Scientist: The target is phosphoribosyl-ATP pyrophosphatase from Bacillota: MDDTLKKLYQVVISRKEQPQEGSYTCYLFEKGLDKILKKVGEECAETIIAAKNGVQADTVGEISDLIYHLTVMMVQQGIPLEAVMEELEHRSQKIGNLKQFHVSDHNT

The starting antibody Fv, with its heavy chain (HC) and light chain (LC) each numbered sequentially, is: VH: QVQLQQSGTELVMPGASVKMSCKASGYRSKYYTMHWVKQRPGQGLEWIGSIELSDKEISHNEKFKGKATLTVDESSSTAYMQLSSLTSEDSAVYFCSRSNAFDPAFEYWGQGTSVTVSS VL: DIVLTQSPAILSVSPGERVSFSCRASQNVNNNLHWYQQRTNESPRLIIKYASQSASGIPSRFSGSGSGTDFTLSINSVESEDIADYYCQQALKLPYTFGGGTKLELK

Here is the predicted structure of the unmutated complex.
Amino acid sequence: MDDTLKKLYQVVISRKEQPQEGSYTCYLFEKGLDKILKKVGEECAETIIAAKNGVQADTVGEISDLIYHLTVMMVQQGIPLEAVMEELEHRSQKIGNLKQFHVSDHNT
Amino acid sequence: QVQLQQSGTELVMPGASVKMSCKASGYRSKYYTMHWVKQRPGQGLEWIGSIELSDKEISHNEKFKGKATLTVDESSSTAYMQLSSLTSEDSAVYFCSRSNAFDPAFEYWGQGTSVTVSS
Amino acid sequence: DIVLTQSPAILSVSPGERVSFSCRASQNVNNNLHWYQQRTNESPRLIIKYASQSASGIPSRFSGSGSGTDFTLSINSVESEDIADYYCQQALKLPYTFGGGTKLELK
Repeated sequence: MDDTLKKLYQVVISRKEQPQEGSYTCYLFEKGLDKILKKVGEECAETIIAAKNGVQADTVGEISDLIYHLTVMMVQQGIPLEAVMEELEHRSQKIGNLKQFHVSDHNT
Repeated sequence: QVQLQQSGTELVMPGASVKMSCKASGYRSKYYTMHWVKQRPGQGLEWIGSIELSDKEISHNEKFKGKATLTVDESSSTAYMQLSSLTSEDSAVYFCSRSNAFDPAFEYWGQGTSVTVSS
Repeated sequence: DIVLTQSPAILSVSPGERVSFSCRASQNVNNNLHWYQQRTNESPRLIIKYASQSASGIPSRFSGSGSGTDFTLSINSVESEDIADYYCQQALKLPYTFGGGTKLELK
């Protein structure tokens, strides 16, 4: 499971580094950052709509489309996948400390 | 399961136009590309063009510009190809095929639409 | 356009034999070379993508190899259901192109 996001990232990198004509991923890179960001925003909205409609399969689809476009954005901006994963890992350790801090802050 | 259902056989006169359809079902992402492929009797496969469903971006084989017009109705997940100014060279089976944003290989194929231009 | 030359035009084999299909590209296509099977009166079916990756649901007796300009599709033990035409296809550059095909038939 952890390998799936890494594989997706590598596929997107390969489309940028070894372009194939007519590819949707390559088309996004050709159009540039503003187009990619627009797609991220659209998929965020579609994810919200799907979640409120309550059909799980639709929500899974929109979340997957959102993750895909975020991955394209990361590659376009040179953001390594591991940088995001390291930040999330750091926050996971910090969440434990924040939870303890917040409880102390409110109780004292 | 992904399925592509194409419209039925066409028998047409030279000089006419024909519009065929390819309806996709069983896939929820709107980020796929529909391809159109020609196969003349007893011959190989020839790529005509492609249309990306969400943005309606079209890639044409230059050989078919002016001959084939590609459109899509995203609300019904149906792609269309119209062939104009038909000649006997247009008599063929026409396939639709689908790829997705992750893997552009032509993974799913319709059953084909046979077009016969009477002479 | 990138021309794909398939050879031979016809392969005649007995069940259980190993066979290989050749596809040669006029220009470097990296690994962007895909293989399709088409049985009589059927639609094409993707069997190998990106030179060597098996498509979903394809029997393990099918394999692909090569990169650049020279590609091979192999069936390690032919079954009667494998009787079909086989096409290679490049999707690196527009227009996308197919090879002329190789017909696999029984002796």

Every structure and binding effect here is a computer prediction, not a measurement.

In the first trial, is complex formation favoured or disfavoured by HC F102M with LC L94Q?

Colleague: Strongly disfavoured, by prediction. In the starting design, HC F102 rests against target L8 and Y68, and LC L94 against target E21. The variant cannot be placed reliably on the target, so its contacts are unknown, and neither mutation can be blamed alone. The starting design remains our baseline.

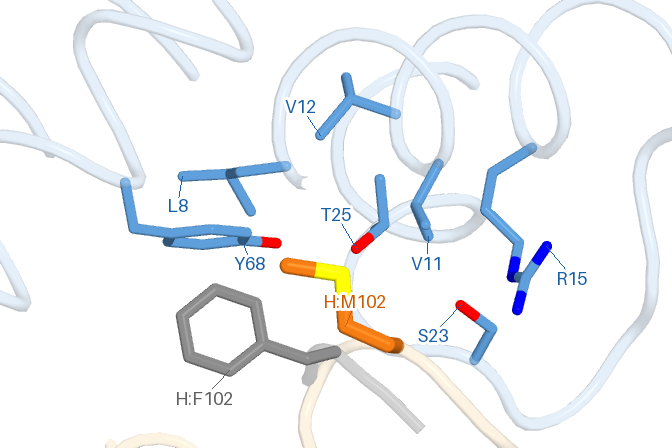
HC F102M near target L8, R15 and Y68, with the old side chain gray, the new one orange and target residues blue. Only one of the repeated predictions is pictured each time, with dashes for its possible hydrogen bonds; only those that persist from model to model count as bonds in the text.

Scientist: Claim: the HC D55E, LC L94F variant is a better binder than the baseline. Agree or disagree?

Colleague: Agree, it is predicted to bind better. HC E55 keeps the aspartate's salt bridges to target K35 and K39 and its hydrogen bond to Y27, and now also packs against that ring. LC F94 keeps its hold on target E21 and reaches G22, though LC K93 slips off E21. The larger side chains plausibly cover more surface. Both mutations are carried forward.

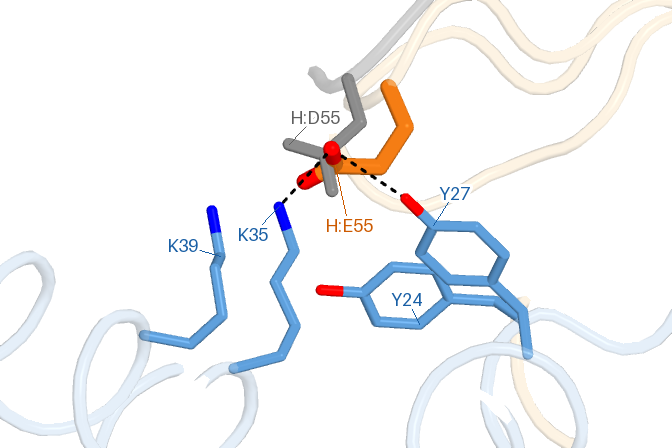
HC D55E beside target Y24, Y27, K35 and K39.

Scientist: Quick sanity check on LC Y96W: gain, loss, or wash?

Colleague: A predicted loss. LC Y96 hydrogen-bonds to the backbone of target E21, whereas tryptophan lies against G22 and gives up that bond. An exposed loop backbone may be better served by a well-placed hydroxyl than by a bigger ring.

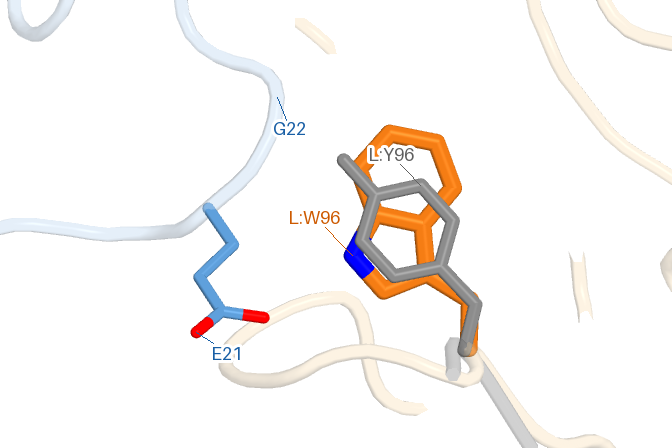
LC Y96W beside target E21 and G22.

Scientist: Do HC R28L and HC Y31G together favour or disfavour the complex?

Colleague: They disfavour it in the model. HC R28 only grazes target A57 and D58, but HC Y31 nestles among target Y24, K39, E43, D65 and H69, hydrogen-bonding to K39 and E43. Neither replacement makes lasting contact. New polar contacts appear nearby, but HC E55 also ends up near the like-charged target E42. Emptying the tyrosine's site is the likeliest cost, though this trial doesn't isolate it.

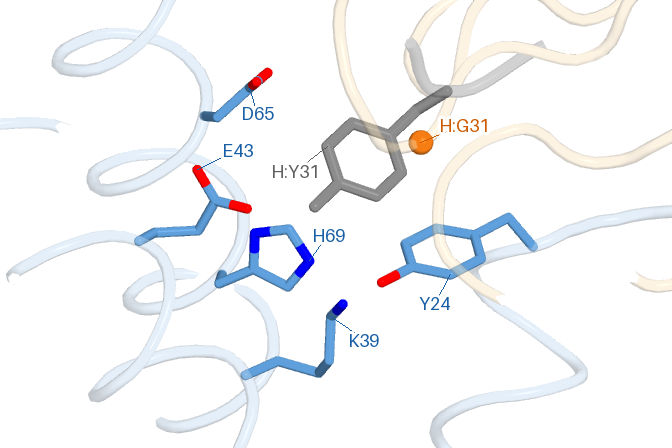
HC Y31G among target Y24, K39, E43, D65 and H69.

Scientist: Claim: HC S54L with LC F94L binds better than the baseline. Agree or disagree?

Colleague: Disagree; it is expected to bind worse. HC S54 merely brushes target Y24, and leucine there finds no stable partner. Going back to LC L94 preserves the contacts with target E21 but drops G22. That suggests the phenylalanine's reach matters, although the HC mutation may contribute too.

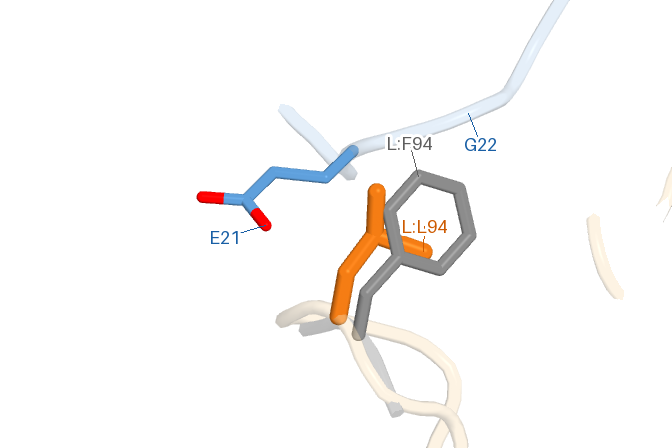
LC F94L next to target E21 and G22.

Scientist: Quick check on HC Y31F: gain, loss, or wash?

Colleague: A computed loss. Phenylalanine sits against the same target residues as tyrosine, but cannot hydrogen-bond to K39 and E43. Since only the hydroxyl is removed, I infer that this charged site rewards a polar tip on the ring.

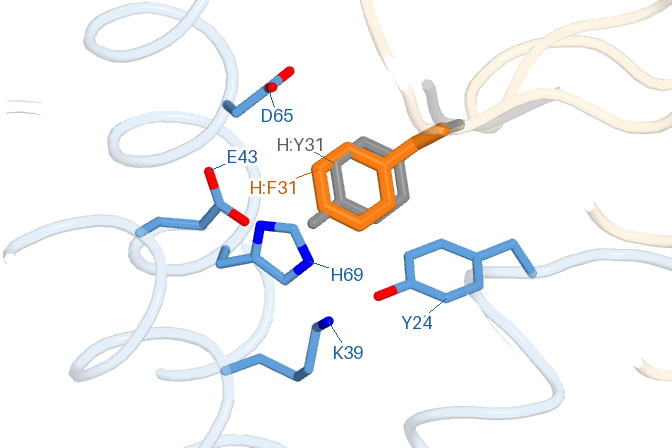
HC Y31F among target Y24, K39, E43, D65 and H69.

Scientist: Is complex formation favoured or disfavoured by HC E52F plus HC I58A?

Colleague: Favoured, the prediction says, and both join the baseline. HC E52 touches only target Y24, while phenylalanine spreads across G22, S23, Y24 and Y27. Among the nearby shifts, HC T33 gains a hydrogen bond to the backbone of target G22, and HC E57 takes over from HC E55 in bonding to target Y27. A ring probably suits this tyrosine-rich patch better than a carboxylate. HC position 58 makes no lasting contact either way, but could act indirectly.

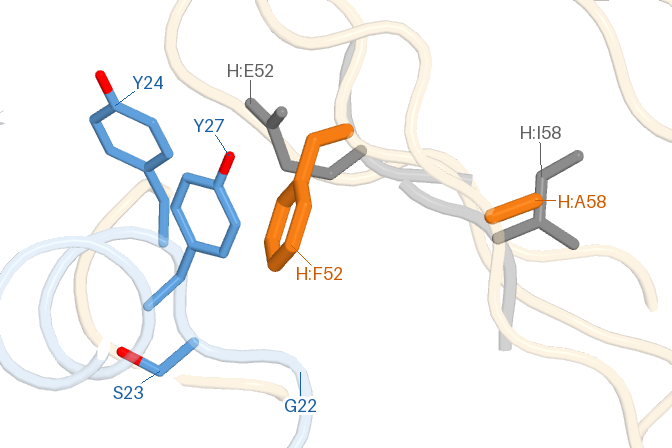
HC E52F and HC I58A, with target G22, S23, Y24 and Y27.

Scientist: Claim: HC E55D makes a better binder than the baseline. Agree or disagree?

Colleague: Disagree; predicted binding is about equal, so HC E55 stays. The shorter aspartate keeps the salt bridge to target K35 and loses the one to K39, but hydrogen-bonds to Y24 and Y27. Those changes appear to cancel out.

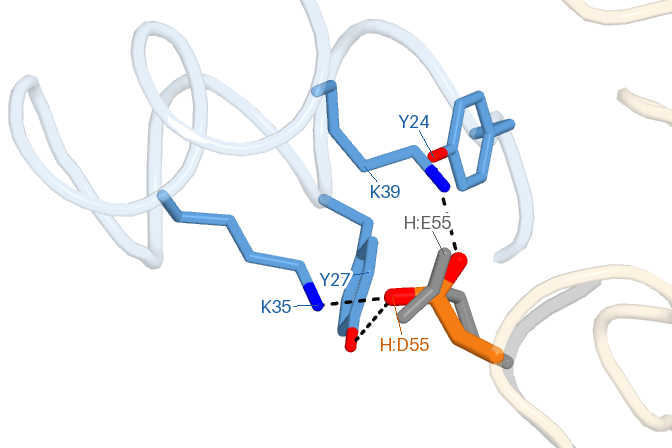
HC E55D beside target Y24, Y27, K35 and K39.

Scientist: HC Y31N with HC E57D: gain, loss, or wash?

Colleague: A loss, as modelled. HC N31 touches target Y24 and hydrogen-bonds to D65, but lacks the tyrosine's contacts with K39, E43 and H69. HC D57 keeps the hydrogen bond to target Y27 and adds packing there. That points toward HC position 31, where a small polar residue seems unable to fill the site.

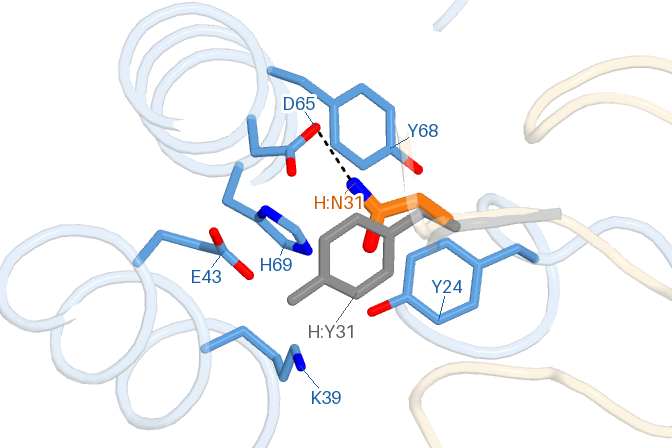
HC Y31N among target Y24, K39, E43, D65 and H69.

Scientist: Is the complex favoured or disfavoured by HC F102W with LC Y50V?

Colleague: Neither; predicted formation is essentially unaffected, and the baseline stands. HC W102 occupies the phenylalanine's hydrophobic patch of target L8, V11 and Y68, keeping the backbone hydrogen bond to R15 but not to S23. LC V50 loses the tyrosine's bonds to target R15 and Q20. Either both mutations are tolerated or one offsets the other.

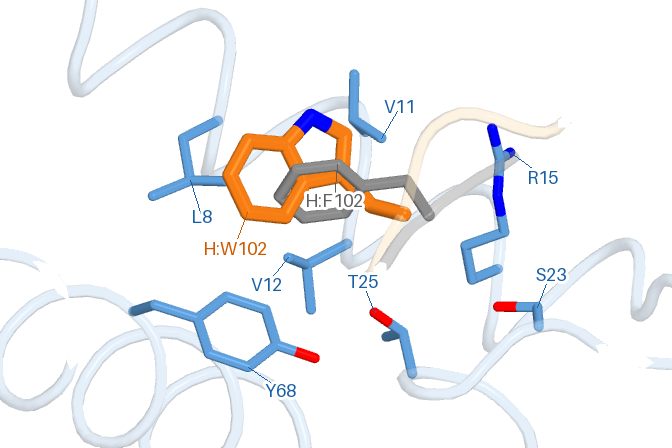
HC F102W near target L8, V11, R15, S23 and Y68.

Scientist: Claim: the HC Y31R, HC F52L variant outbinds the baseline. Agree or disagree?

Colleague: Disagree; it is predicted to bind far worse. HC R31 forms a salt bridge with target D65 but abandons the tyrosine's bonds to K39 and E43. HC L52 still meets target Y24 and Y27, but no longer G22 or S23. A new charge pair apparently cannot make up for the fit of both rings.

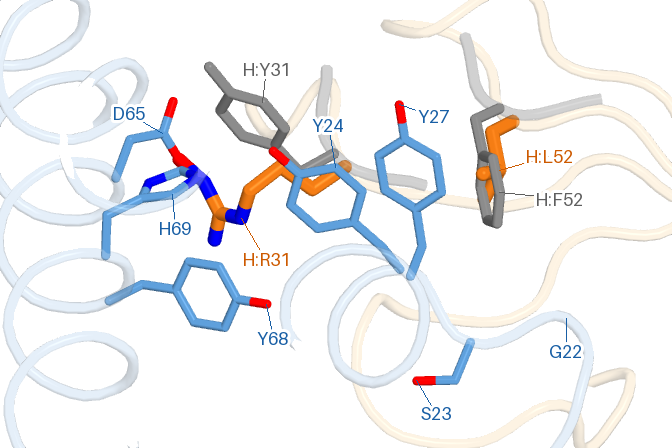
HC Y31R and HC F52L, with target G22, S23, Y24, Y27 and D65.

Scientist: Sanity check on HC R28V with LC Y50F: gain, loss, or wash?

Colleague: A predicted wash, so neither is kept. HC V28 loses the arginine's hydrogen bond to the backbone of target A57. LC F50 still leans on target Q20, without the bonds to R15 and Q20. These bonds seem dispensable, perhaps because water can replace them.

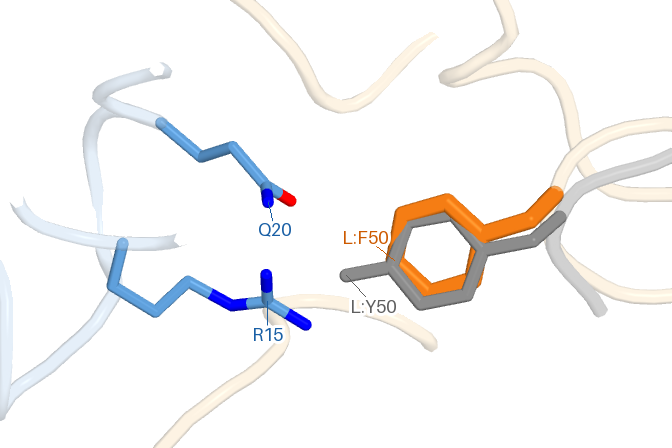
LC Y50F beside target R15 and Q20.

Scientist: Is complex formation favoured or disfavoured by LC F94K?

Colleague: Heavily disfavoured in the prediction. Lysine keeps the backbone hydrogen bond and packing with target E21, yet forms no salt bridge with it and loses G22. HC F52 also loses target G22, and the backbones of HC A101 and F102 let go of target S23. The ring may help seat this whole target loop.

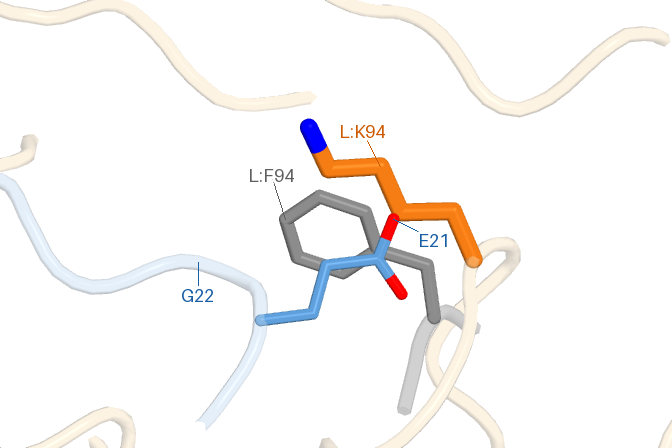
LC F94K next to target E21 and G22.

Scientist: Claim: the HC F52Y variant binds better than the baseline. Agree or disagree?

Colleague: Agree, modelled binding improves, and it becomes the baseline. Tyrosine keeps the packing on target G22, Y24 and Y27, though not S23, while HC E57 gains a salt bridge to target K31. The new hydroxyl shows no hydrogen bond to the target, so the benefit may be indirect.

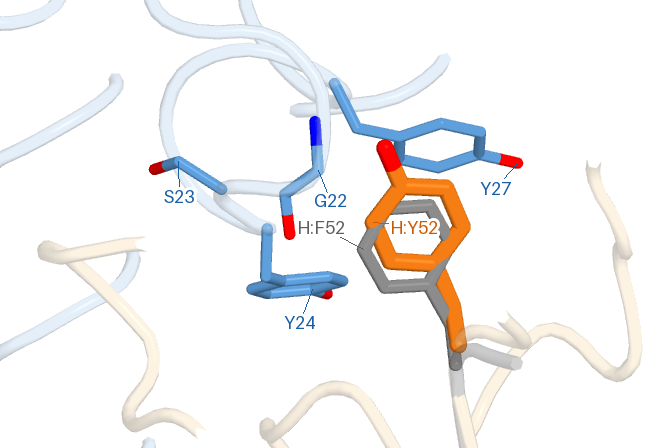
HC F52Y beside target G22, S23, Y24 and Y27.

Scientist: Quick check on HC E55Y with HC P104K: gain, loss, or wash?

Colleague: A large predicted loss. In the baseline, HC E55 pairs with target K35 and K39, and HC P104 rests on target Q20. The variant has no trustworthy bound arrangement to inspect. Removing an acid beside lysines could hurt, as could losing a proline that stiffens CDR-H3, but both are conjecture.

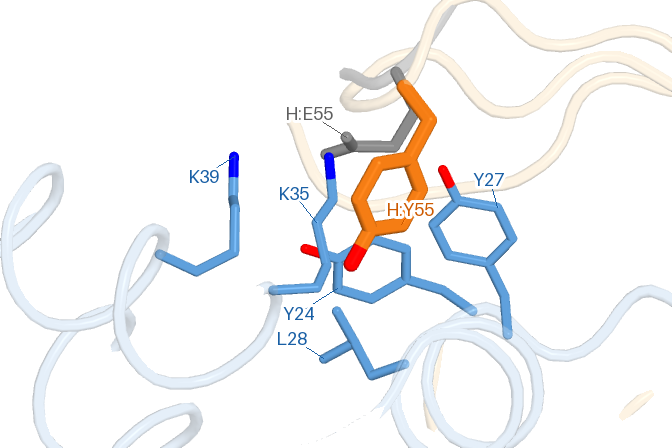
HC E55Y, with the variant overlaid on the baseline's pose, near target Y24, Y27, K35 and K39.

Scientist: Does HC Y31H favour or disfavour complex formation?

Colleague: It is computed to disfavour it. Histidine hydrogen-bonds to target E43, as tyrosine does, and also to Y24, but no longer packs against K39. Hydrogen bonding alone seems insufficient here without the tyrosine's length.

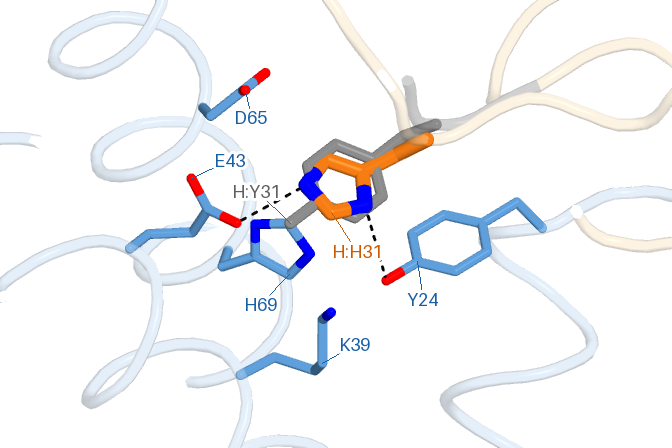
HC Y31H among target Y24, K39, E43, D65 and H69.

Scientist: Claim: LC A91K improves on the baseline's binding. Agree or disagree?

Colleague: Disagree; expected binding is far worse. Alanine and lysine both only skim target Q20 and E21, so direct contacts don't explain it. Elsewhere, HC E57 loses its salt bridge to target K31, and HC A101 its backbone bonds to target S23 and Y24. The long, charged side chain may disturb the antibody's own loop packing.

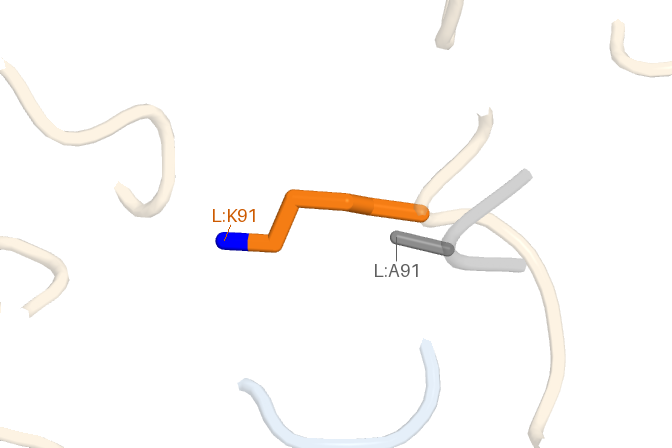
LC A91K, with no target residue near enough to be drawn.

Scientist: HC Y52R with HC P104Y: gain, loss, or wash?

Colleague: A large loss, by prediction. HC R52 stays against target Y24 and Y27 and swaps packing on G22 for a bond to its backbone. HC Y104 keeps target Q20 and adds G22 and S23. However, HC T33 loses target G22, and HC E57 loses target Y27. The new contacts may displace better ones, though that hardly explains so large a drop.

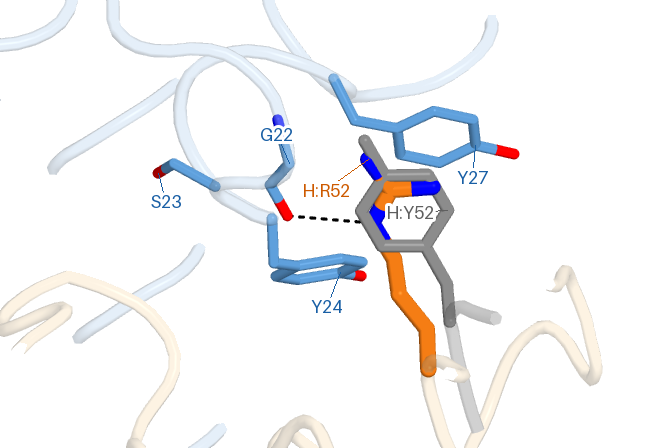
HC Y52R beside target G22, S23, Y24 and Y27.

Scientist: Which design comes out best overall?

Colleague: The one carrying HC E52Y, HC D55E, HC I58A and LC L94F. It is predicted to bind far better than the start, with a confidently modelled interface: VH: QVQLQQSGTELVMPGASVKMSCKASGYRSKYYTMHWVKQRPGQGLEWIGSIYLSEKEASHNEKFKGKATLTVDESSSTAYMQLSSLTSEDSAVYFCSRSNAFDPAFEYWGQGTSVTVSS VL: DIVLTQSPAILSVSPGERVSFSCRASQNVNNNLHWYQQRTNESPRLIIKYASQSASGIPSRFSGSGSGTDFTLSINSVESEDIADYYCQQALKFPYTFGGGTKLELK

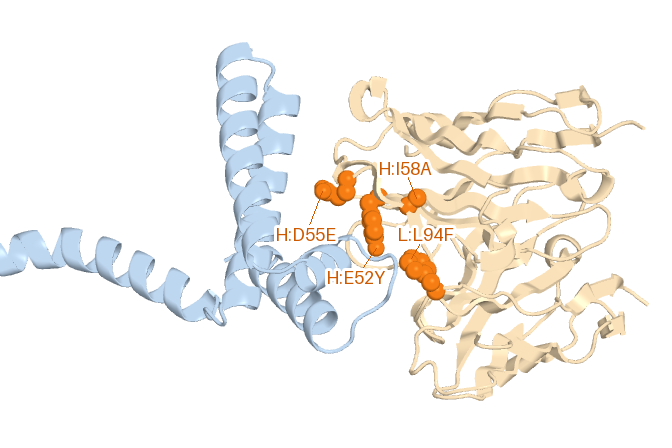
The whole final complex, with the target pale blue, the binder pale orange and side chains that differ from the start as orange spheres.

Scientist: So what does this target want from a binder?

Colleague: The predictions favour aromatic rings around the target stretch from E21 to Y27: tyrosine at HC 52, phenylalanine at LC 94, and tyrosine at LC 96 to bond with the target backbone. They also favour tyrosine at HC 31, offering both bulk and a hydroxyl to the charged site around target K39 and E43.

Acids at HC 55 and 57 complement target K31, K35 and K39, with aspartate about as good as glutamate at HC 55. A large aromatic at HC 102 covers target L8, V11 and Y68, while the backbone of HC A101 holds target S23 through T25. HC 28 and LC 50 look more forgiving.

The predictions argue against replacing HC Y31, trading the rings at HC 52 and LC 94 for leucine, or putting lysine at LC 91 or 94 just because target E21 is near. Every variant that introduces lysine or arginine fares far worse, as do both that replace HC P104, although several of these carry another mutation.